Student: The target is L-dopachrome isomerase from Boletales, possibly just one domain of it: MPLITLTTNVKFCATTIDKPEKAFSVNFIYNPHLTFAGTFDPAIMLNVMSLYNTNPTSVQKWSKAFADYFEEKLGVTSDRGYMAFQDPGPAFIG

The starting design is a 92-residue minibinder: SDEEELKESFKKKLEKAVDENDPLNALMILLTLHMMIVLMPGLSDEFYEDMDEVLEKQLKIAKEKGADPAIIKDLEDALEFVRKVMEERASN

Backbone model:
């Protein structure tokens, strides 16, 4: 049950991001004031909360996949963003 | 099931984005699918088969109506990715 927030200064449609699916939740945030390394060049901040399968090996694989995809589709190079991955455990998700 | 709800929601949102010729909304929906596939390796073969069908149908519609080239490109890339994943799963 992944919960994802992607914040970016790359423009996308201003229409409301539809409510995420029950078992998979993505919150896309357009923030034109986002800077990275002191500039407004394309950048992202990704937070992924995922139960049971979050470990260093998976995170390495996911980070690579997302970085490649964000560069291709959003024009954000792999050095212009941070990705954080967490497993809070089911007791701390309501 | 959660998988069926995800599939139906994706289908509905993608149909709307293609119907409205909205390249940015289409990209956001397809980005969501890409992330779902990367983060959820336990999705069924049926899910992938249904997504292939949905993507192929929407690509055909987009081409027939002369939709924004970005929509067509992104649908083609999504279909290629789904098919690559299906091929990889079949070899295991």
């Amino acid at each position: 049950m992944p919960l994802i927030t992607l914040t970016t200064n790359v423009k996308f449609c201003a229409t409301t991001i539809d409510k995420p699916e029950k078992a998979f939740s993505v919150n896309f945030i357009y923030n034109p004031h986002l800077t990275f390394a002191g500039t407004f060049d394309p950048a992202i901040m990704l937070n992924v909360m995922s139960l049971y399968n979050t470990n260093p090996t998976s995170v390495q694989k996911w980070s690579k996949a997302f970085a490649d995809y964000f560069e291709e589709k959003l024009g954000v190079t792999s050095d212009r963003g941070y990705m954080a991955f967490q497993d809070p455990g089911p007791a701390f998700i309501g | 099931s959660d998988e069926e709800e995800l599939k139906e929601s994706f289908k509905k949102k993608l149909e709307k984005a293609v119907d409205e010729n909205d390249p940015l909304n289409a990209l956001m929906i397809l980005l969501t699918l890409h992330m779902m596939i990367v983060l959820m390796p336990g999705l069924s073969d049926e899910f992938y088969e249904d997504m292939d069908e949905v993507l192929e149908k929407q690509l055909k519609i987009a081409k027939e109506k002369g939709a924004d080239p970005a929509i067509i490109k992104d649908l083609e890339d999504a279909l290629e990715f789904v098919r690559k994943v299906m091929e990889e799963r079949a070899s295991n």

How does it sit?

Tutor: Its second helix lies along a hydrophobic surface of the target, from Phe12 past Phe24, Phe28, Tyr69 and Phe66 to Trp62. Its first helix meets the target loop around Glu21, and aspartates on its fourth pair with target Lys73. All structures and outcomes here are computed, and nothing has been measured.

Student: The first mutant is M35F, M36V and L39W. Met35 touches target Ile4 and Phe66, Met36 touches Phe24, and Leu39 sits among Pro2, Ile4, Val48, Trp62 and Phe66.

Tutor: Predicted affinity is about the same. Phe35 also reaches target Val26 and Phe28, Trp39 adds Phe85, and Val36 keeps Phe24. Binder Val38 loses its backbone hydrogen bond to target Trp62, so gains and losses may cancel.

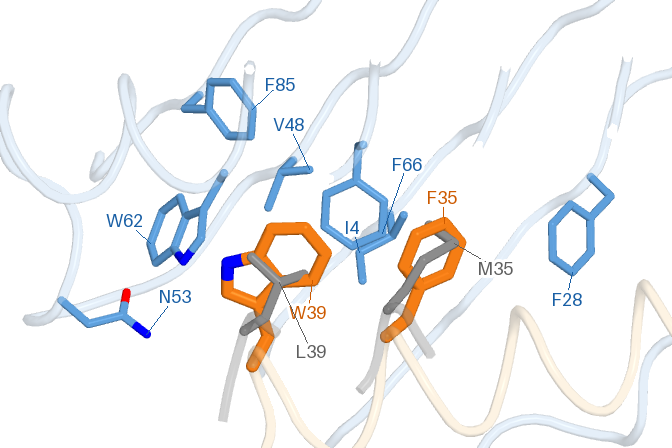
L39W and M35F near target Ile4, Trp62, Phe66 and Phe85, with old side chains gray, new ones orange and target residues blue. The close-ups each come from a single predicted structure, whose polar contacts are dashed; the description keeps to bonds found in a majority of the models.

Student: What about E5H, D22T, L24K and M36L? Glu5 grazes target Glu21 and Lys22, Asp22 has no lasting contact, Leu24 meets Phe12 and Cys13, and Met36 meets Phe24.

Tutor: The modelled interaction hardly changes. His5 hydrogen-bonds to target Glu21, Thr22 stays clear, Lys24 keeps only Phe12, and Leu36 keeps Phe24. Binder position 24 seems able to take a polar residue.

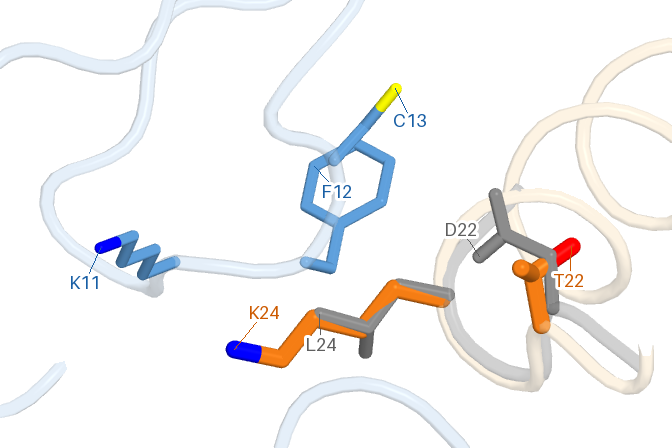
L24K and D22T, shown with target Lys11, Phe12 and Cys13.

Student: And L6F, L24F, M36Q and L39M? Binder Leu6 lies against target Glu21, Ala23 and Phe24, Leu24 by Phe12 and Cys13, Met36 on Phe24, and Leu39 in the Trp62 pocket.

Tutor: Predicted affinity falls. Phe6 loses steady contact, Phe24 of the binder misses target Cys13, and Gln36 stays on target Phe24. Met39 gives up target Ile4 while gaining Phe24 and a backbone hydrogen bond to Asn53. The lost packing may outweigh the gains.

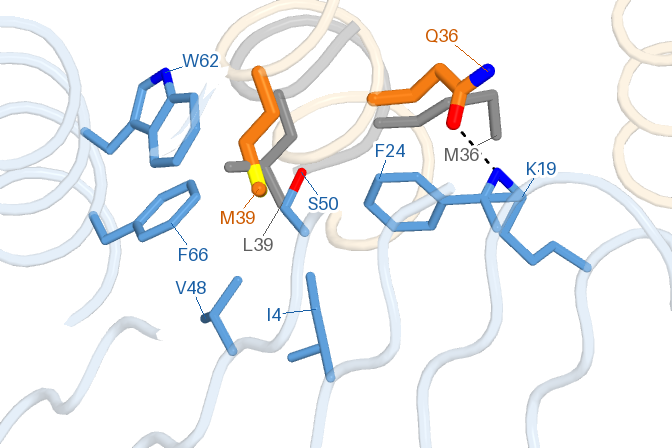
L39M and M36Q among target Ile4, Phe24, Val48, Trp62 and Phe66.

Student: Next come E5K, M40I, K73R and D77S. Glu5 skims target Glu21, and Met40 touches Pro2 and Phe24. Binder Lys73 is near the target's own Lys73, which forms a salt bridge with binder Asp77.

Tutor: The modelled interaction gets much weaker, and the binder cannot be placed reliably. Serine cannot make that salt bridge, and branched isoleucine may fit poorly where flexible methionine lay.

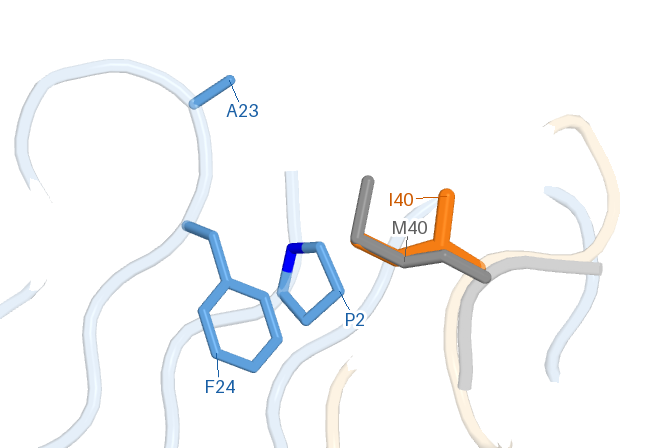
M40I beside target Pro2, Ala23 and Phe24.

Student: How do D2E, M40F and K73G fare? Asp2 touches target Ala23, Met40 covers Pro2 and Phe24, and binder Lys73 faces a like charge.

Tutor: They are predicted to impair binding severely, leaving the pose uncertain. Glycine removes a repulsion but may loosen the fourth helix. Both mutants that alter binder Met40 also alter binder Lys73, so the blame cannot be divided.

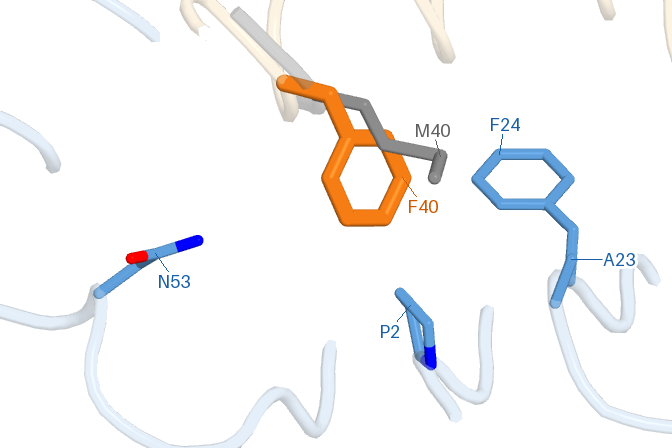
M40F with target Pro2, Ala23, Phe24 and Asn53.

Student: Consider E5D, L39A and D77N. Glu5 is at the fringe by target Glu21, Leu39 fills the pocket by Trp62, and Asp77 pairs with target Lys73.

Tutor: Predicted affinity falls steeply, with no dependable placement. Alanine probably leaves the pocket underfilled, and asparagine lacks the charge for a salt bridge.

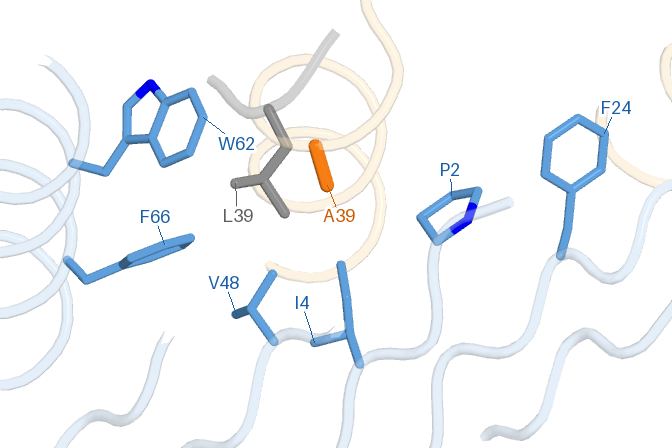
L39A amid target Pro2, Ile4, Val48, Trp62 and Phe66.

Student: What of D19E, L24S and L31F? Asp19 makes no regular contact, Leu24 touches target Phe12 and Cys13, and Leu31 rests on Phe28, Tyr69 and Phe70.

Tutor: Predicted affinity holds level. Glu19 stays clear, Ser24 hydrogen-bonds to the backbone of target Phe12, and Phe31 additionally reaches target Leu6. There seems to be room for a ring, though it brings no net gain in this combination.

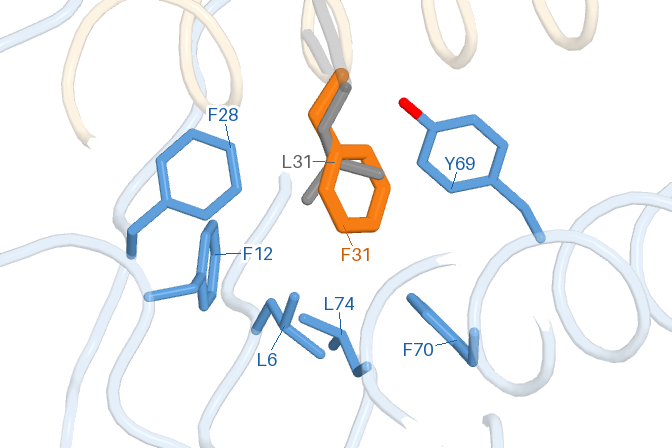
L31F with target Leu6, Phe28, Tyr69 and Phe70.

Student: Then L24I, M35Y and D74N? Leu24 borders target Phe12 and Cys13, Met35 meets Ile4 and Phe66, and Asp74 bridges to target Lys73.

Tutor: The modelled interaction becomes far weaker, and no pose is trustworthy. Phenylalanine is tolerated at binder position 35, so burying tyrosine's hydroxyl may be the trouble, or else the lost charge at 74.

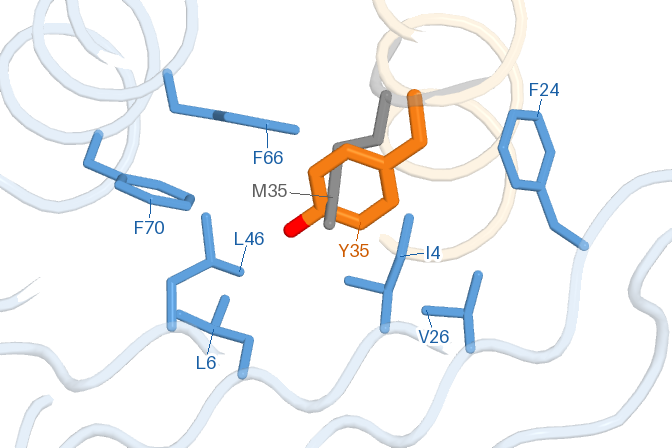
M35Y among target Ile4, Phe24, Val26 and Phe66.

Student: Take L6E, L24S, H34F and M35A. Binder Leu6 touches the target's Glu21 loop, Leu24 touches Phe12 and Cys13, His34 leans on Tyr69, and Met35 on Ile4 and Phe66.

Tutor: Predicted affinity drops sharply, and the complex is too uncertain to read. Shrinking the side chain at 35 while stripping two leucines may leave too little hydrophobic contact in this design.

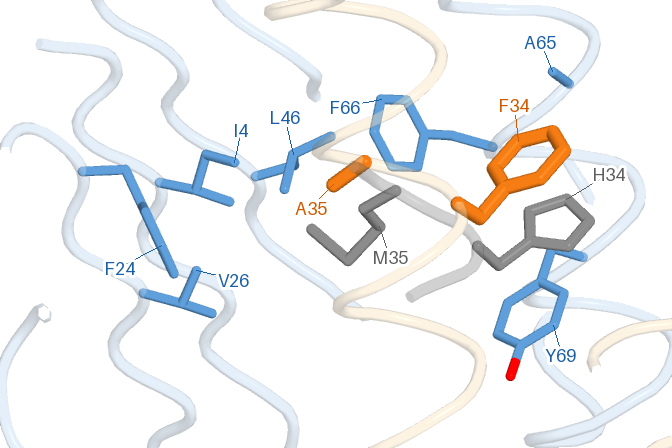
M35A and H34F near target Ile4, Ala65, Phe66 and Tyr69.

Student: And S9Y, K13Y, L27D and T32L? Ser9 hydrogen-bonds to target Glu21 and Lys13 forms a salt bridge with it. Leu27 touches target Lys73, and Thr32 touches Phe24.

Tutor: This mutant is predicted to impair binding, and its placement is unclear. It replaces both polar partners of target Glu21 and puts a charge near the hydrophobic surface, either of which could hurt.

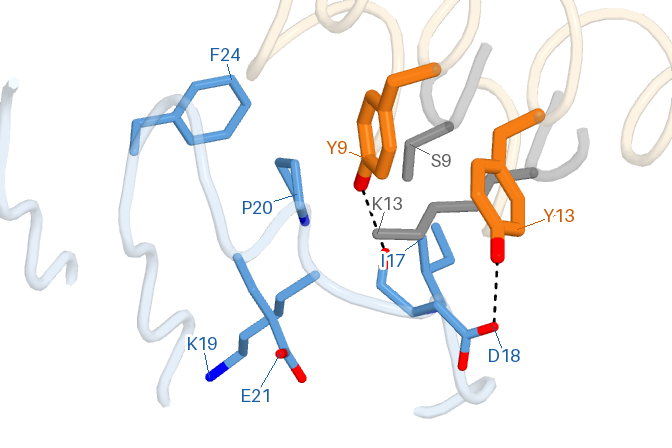
S9Y and K13Y beside target Asp18, Lys19, Pro20 and Glu21.

Student: What happens with L30V, L31K and M36Q? Leu30 just brushes target Tyr69, Leu31 lies among Phe28, Tyr69 and Phe70, and Met36 is on Phe24.

Tutor: The modelled interaction weakens greatly, without a reliable pose. My main suspect is Lys31, since burying a charge among those rings would be costly.

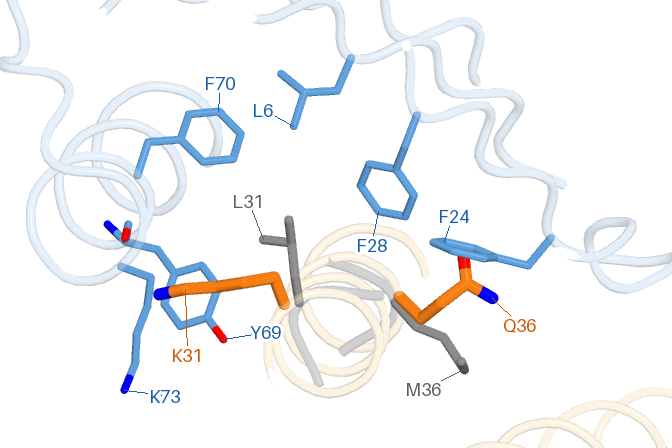
L31K and M36Q laid onto the earlier design's pose, with target Phe24, Phe28, Tyr69 and Phe70.

Student: How about K13R, L24H, L27M and L30K? Lys13 pairs with target Glu21, Leu24 meets Phe12 and Cys13, Leu27 meets Lys73, and Leu30 grazes Tyr69.

Tutor: Predicted affinity falls a long way. The pose is unresolved, so contacts offer no explanation, though binder Lys30 might repel target Lys73. The starting design is still the running best.

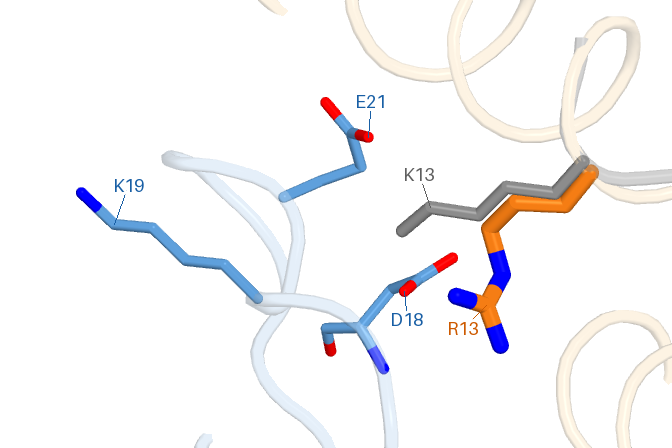
K13R laid onto the earlier design's pose, with target Asp18, Lys19 and Glu21.

Student: Now L24N, L31F, H34F and V38L. Leu24 touches target Phe12 and Cys13, Leu31 touches Phe28, Tyr69 and Phe70, His34 only Tyr69, and Val38 Trp62, Ala65 and Phe66.

Tutor: Predicted affinity rises, and all four edits enter the running best. Phe31 adds target Leu6 and Phe66, while Phe34 adds Ala65 and Phe66. Leu38 keeps the old contacts, including the backbone hydrogen bond to target Trp62, and Asn24 retains Phe12. The rings probably cover the aromatic patch more fully together, but no single edit can claim the gain.

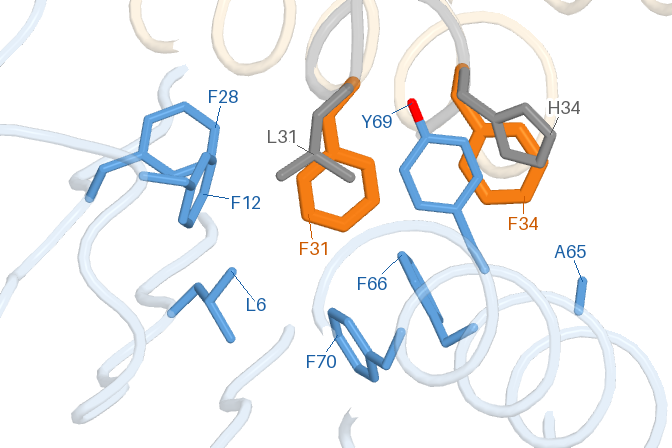
L31F and H34F against target Phe28, Ala65, Phe66, Tyr69 and Phe70.

Student: On that design, what do K13N, F34L, L39V and D77G do? Lys13 now pairs with target Asp18, Phe34 covers Ala65, Phe66 and Tyr69, Leu39 fills its pocket, and Asp77 pairs with Lys73.

Tutor: They are predicted to impair binding heavily, and no clear pose emerges. Smaller side chains at 34 and 39 likely leave gaps, and both salt bridges are forfeited.

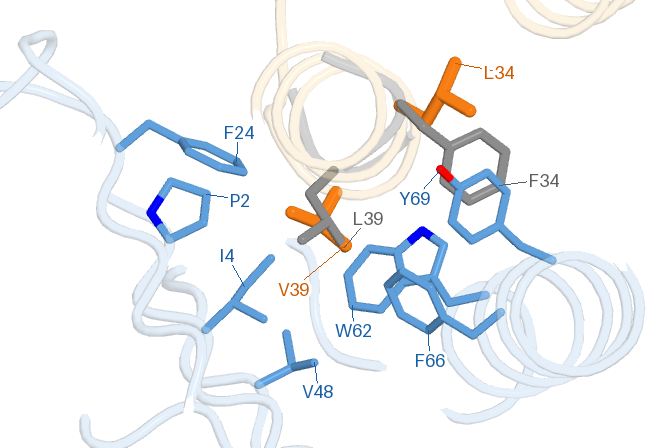
L39V and F34L with target Val48, Trp62, Phe66 and Tyr69.

Student: And L6E, K13N, N24S and M35A? Binder Leu6 touches target Glu21, Lys13 pairs with Asp18, Asn24 touches Phe12, and Met35 spans Phe24, Val26, Phe28 and Phe66.

Tutor: Predicted affinity is essentially unchanged, so the running best stays. Glu6, Asn13 and Ser24 hydrogen-bond to the target backbone at Phe24, Asp18 and Cys13, respectively. Ala35 keeps target Phe24 and Phe66, while binder Phe31 and Thr32 pick up Val26. Glu6, Ser24 and Ala35 also appear in an earlier, much weaker mutant, so perhaps Phe31 and Leu38 now compensate.

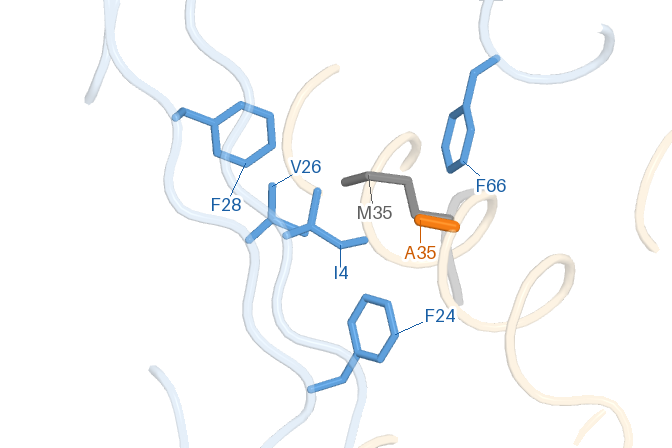
M35A near target Phe24, Val26, Phe28 and Phe66.

Student: What about L6Q, M35A and A78E? Again binder Leu6 touches target Glu21 and Met35 spans Phe24, Val26, Phe28 and Phe66. Ala78 has no steady partner.

Tutor: The modelled interaction gets stronger, making this the running best. Gln6 hydrogen-bonds to the backbone of target Phe24, Ala35 keeps Phe24 and Phe66, and Glu78 skims Tyr69. Binder Phe31 gains target Val26, Asn25 gains Ile17, and Lys13 trades its salt bridge for a hydrogen bond to the backbone of Lys19. Alanine may let the helix settle closer, but the previous mutant has it without benefit, so the other edits may matter.

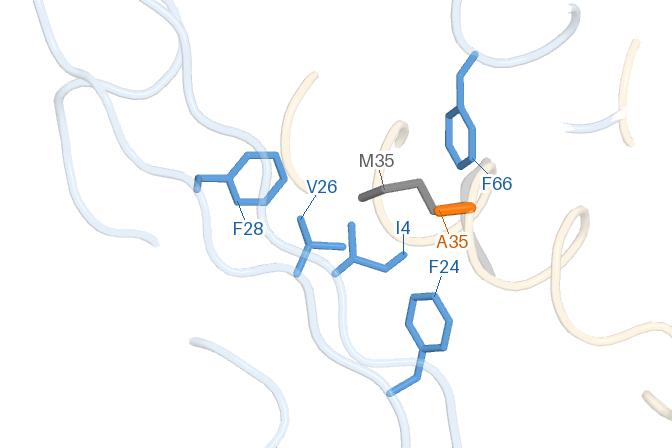
M35A with target Ile4, Phe24, Val26 and Phe66.

Student: From there, Q6Y, M28F and F34M? Gln6 bonds to the backbone of target Phe24, Met28 nestles among Phe12, Cys13, Ile17 and Phe28, and Phe34 covers Ala65, Phe66 and Tyr69.

Tutor: Predicted affinity falls markedly. Tyr6 touches target Pro20 and loses the hydrogen bond, binder Phe28 misses Cys13 and Ile17, and Met34 misses Ala65. Binder Lys13, Asn25 and Leu27 also lose contacts with the target loop, which the rigid rings may push away.

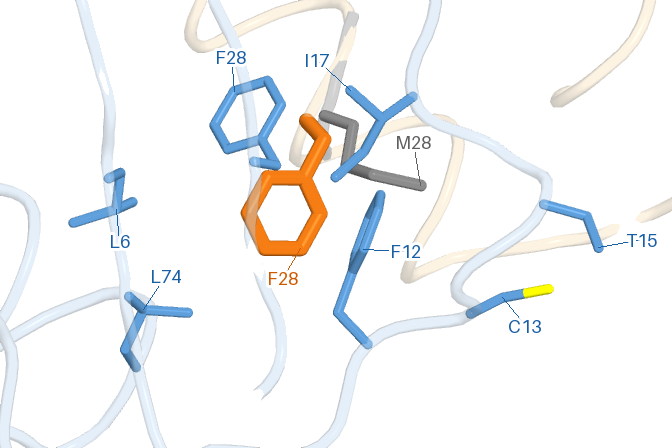
M28F beside target Phe12, Cys13, Ile17 and Phe28.

Student: And N25W, F31A and F34L? Asn25 touches target Ile17, Phe31 sits among Leu6, Val26, Phe28, Phe66, Tyr69 and Phe70, and Phe34 lies over Ala65, Phe66 and Tyr69.

Tutor: The modelled interaction is much weaker, with no convincing placement. Removing both rings probably hollows out the center of the interface, and tryptophan may crowd the target loop.

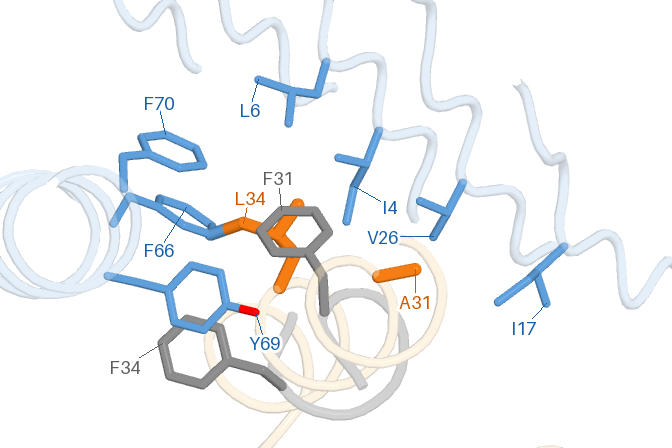
N25W is paired here with F31A and F34L.

Student: Which design is best overall?

Tutor: The one carrying L6Q, L24N, L31F, H34F, M35A, V38L and A78E. Its predicted affinity is far above the start's, and its interface is modelled with confidence: SDEEEQKESFKKKLEKAVDENDPNNALMILFTLFAMILLMPGLSDEFYEDMDEVLEKQLKIAKEKGADPAIIKDLEDELEFVRKVMEERASN

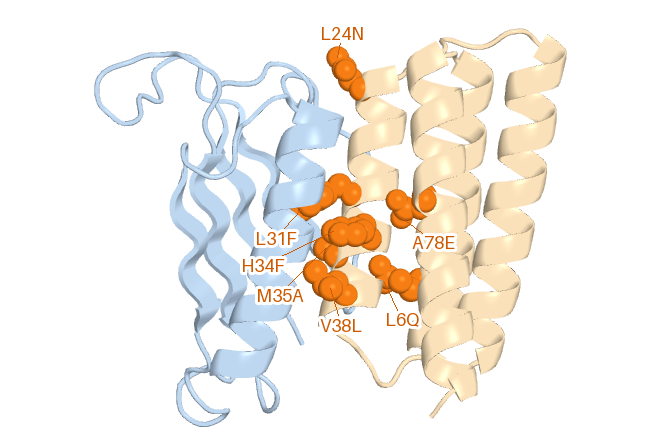
The whole final complex, with the target pale blue, the binder pale orange and side chains that differ from the start as orange spheres.

Student: So what does this target want from a binder?

Tutor: The predictions favor a hydrophobic second helix, with phenylalanines at binder positions 31 and 34 against target Phe66 and Tyr69, and leucines at 38 and 39 by Trp62. Alanine suffices at 35 in that setting, and flexible methionines suit 28 and 40. At the edges, they favor glutamine at 6 to bond with the target backbone, tolerate polar residues at 24, and favor keeping Asp74 and Asp77 beside target Lys73.

They argue against charge or a tiny side chain at binder position 31, shrinking 34 or 39, rings at 6 or 28, and neutralizing those aspartates. Since every mutant combines several edits, each preference is an inference.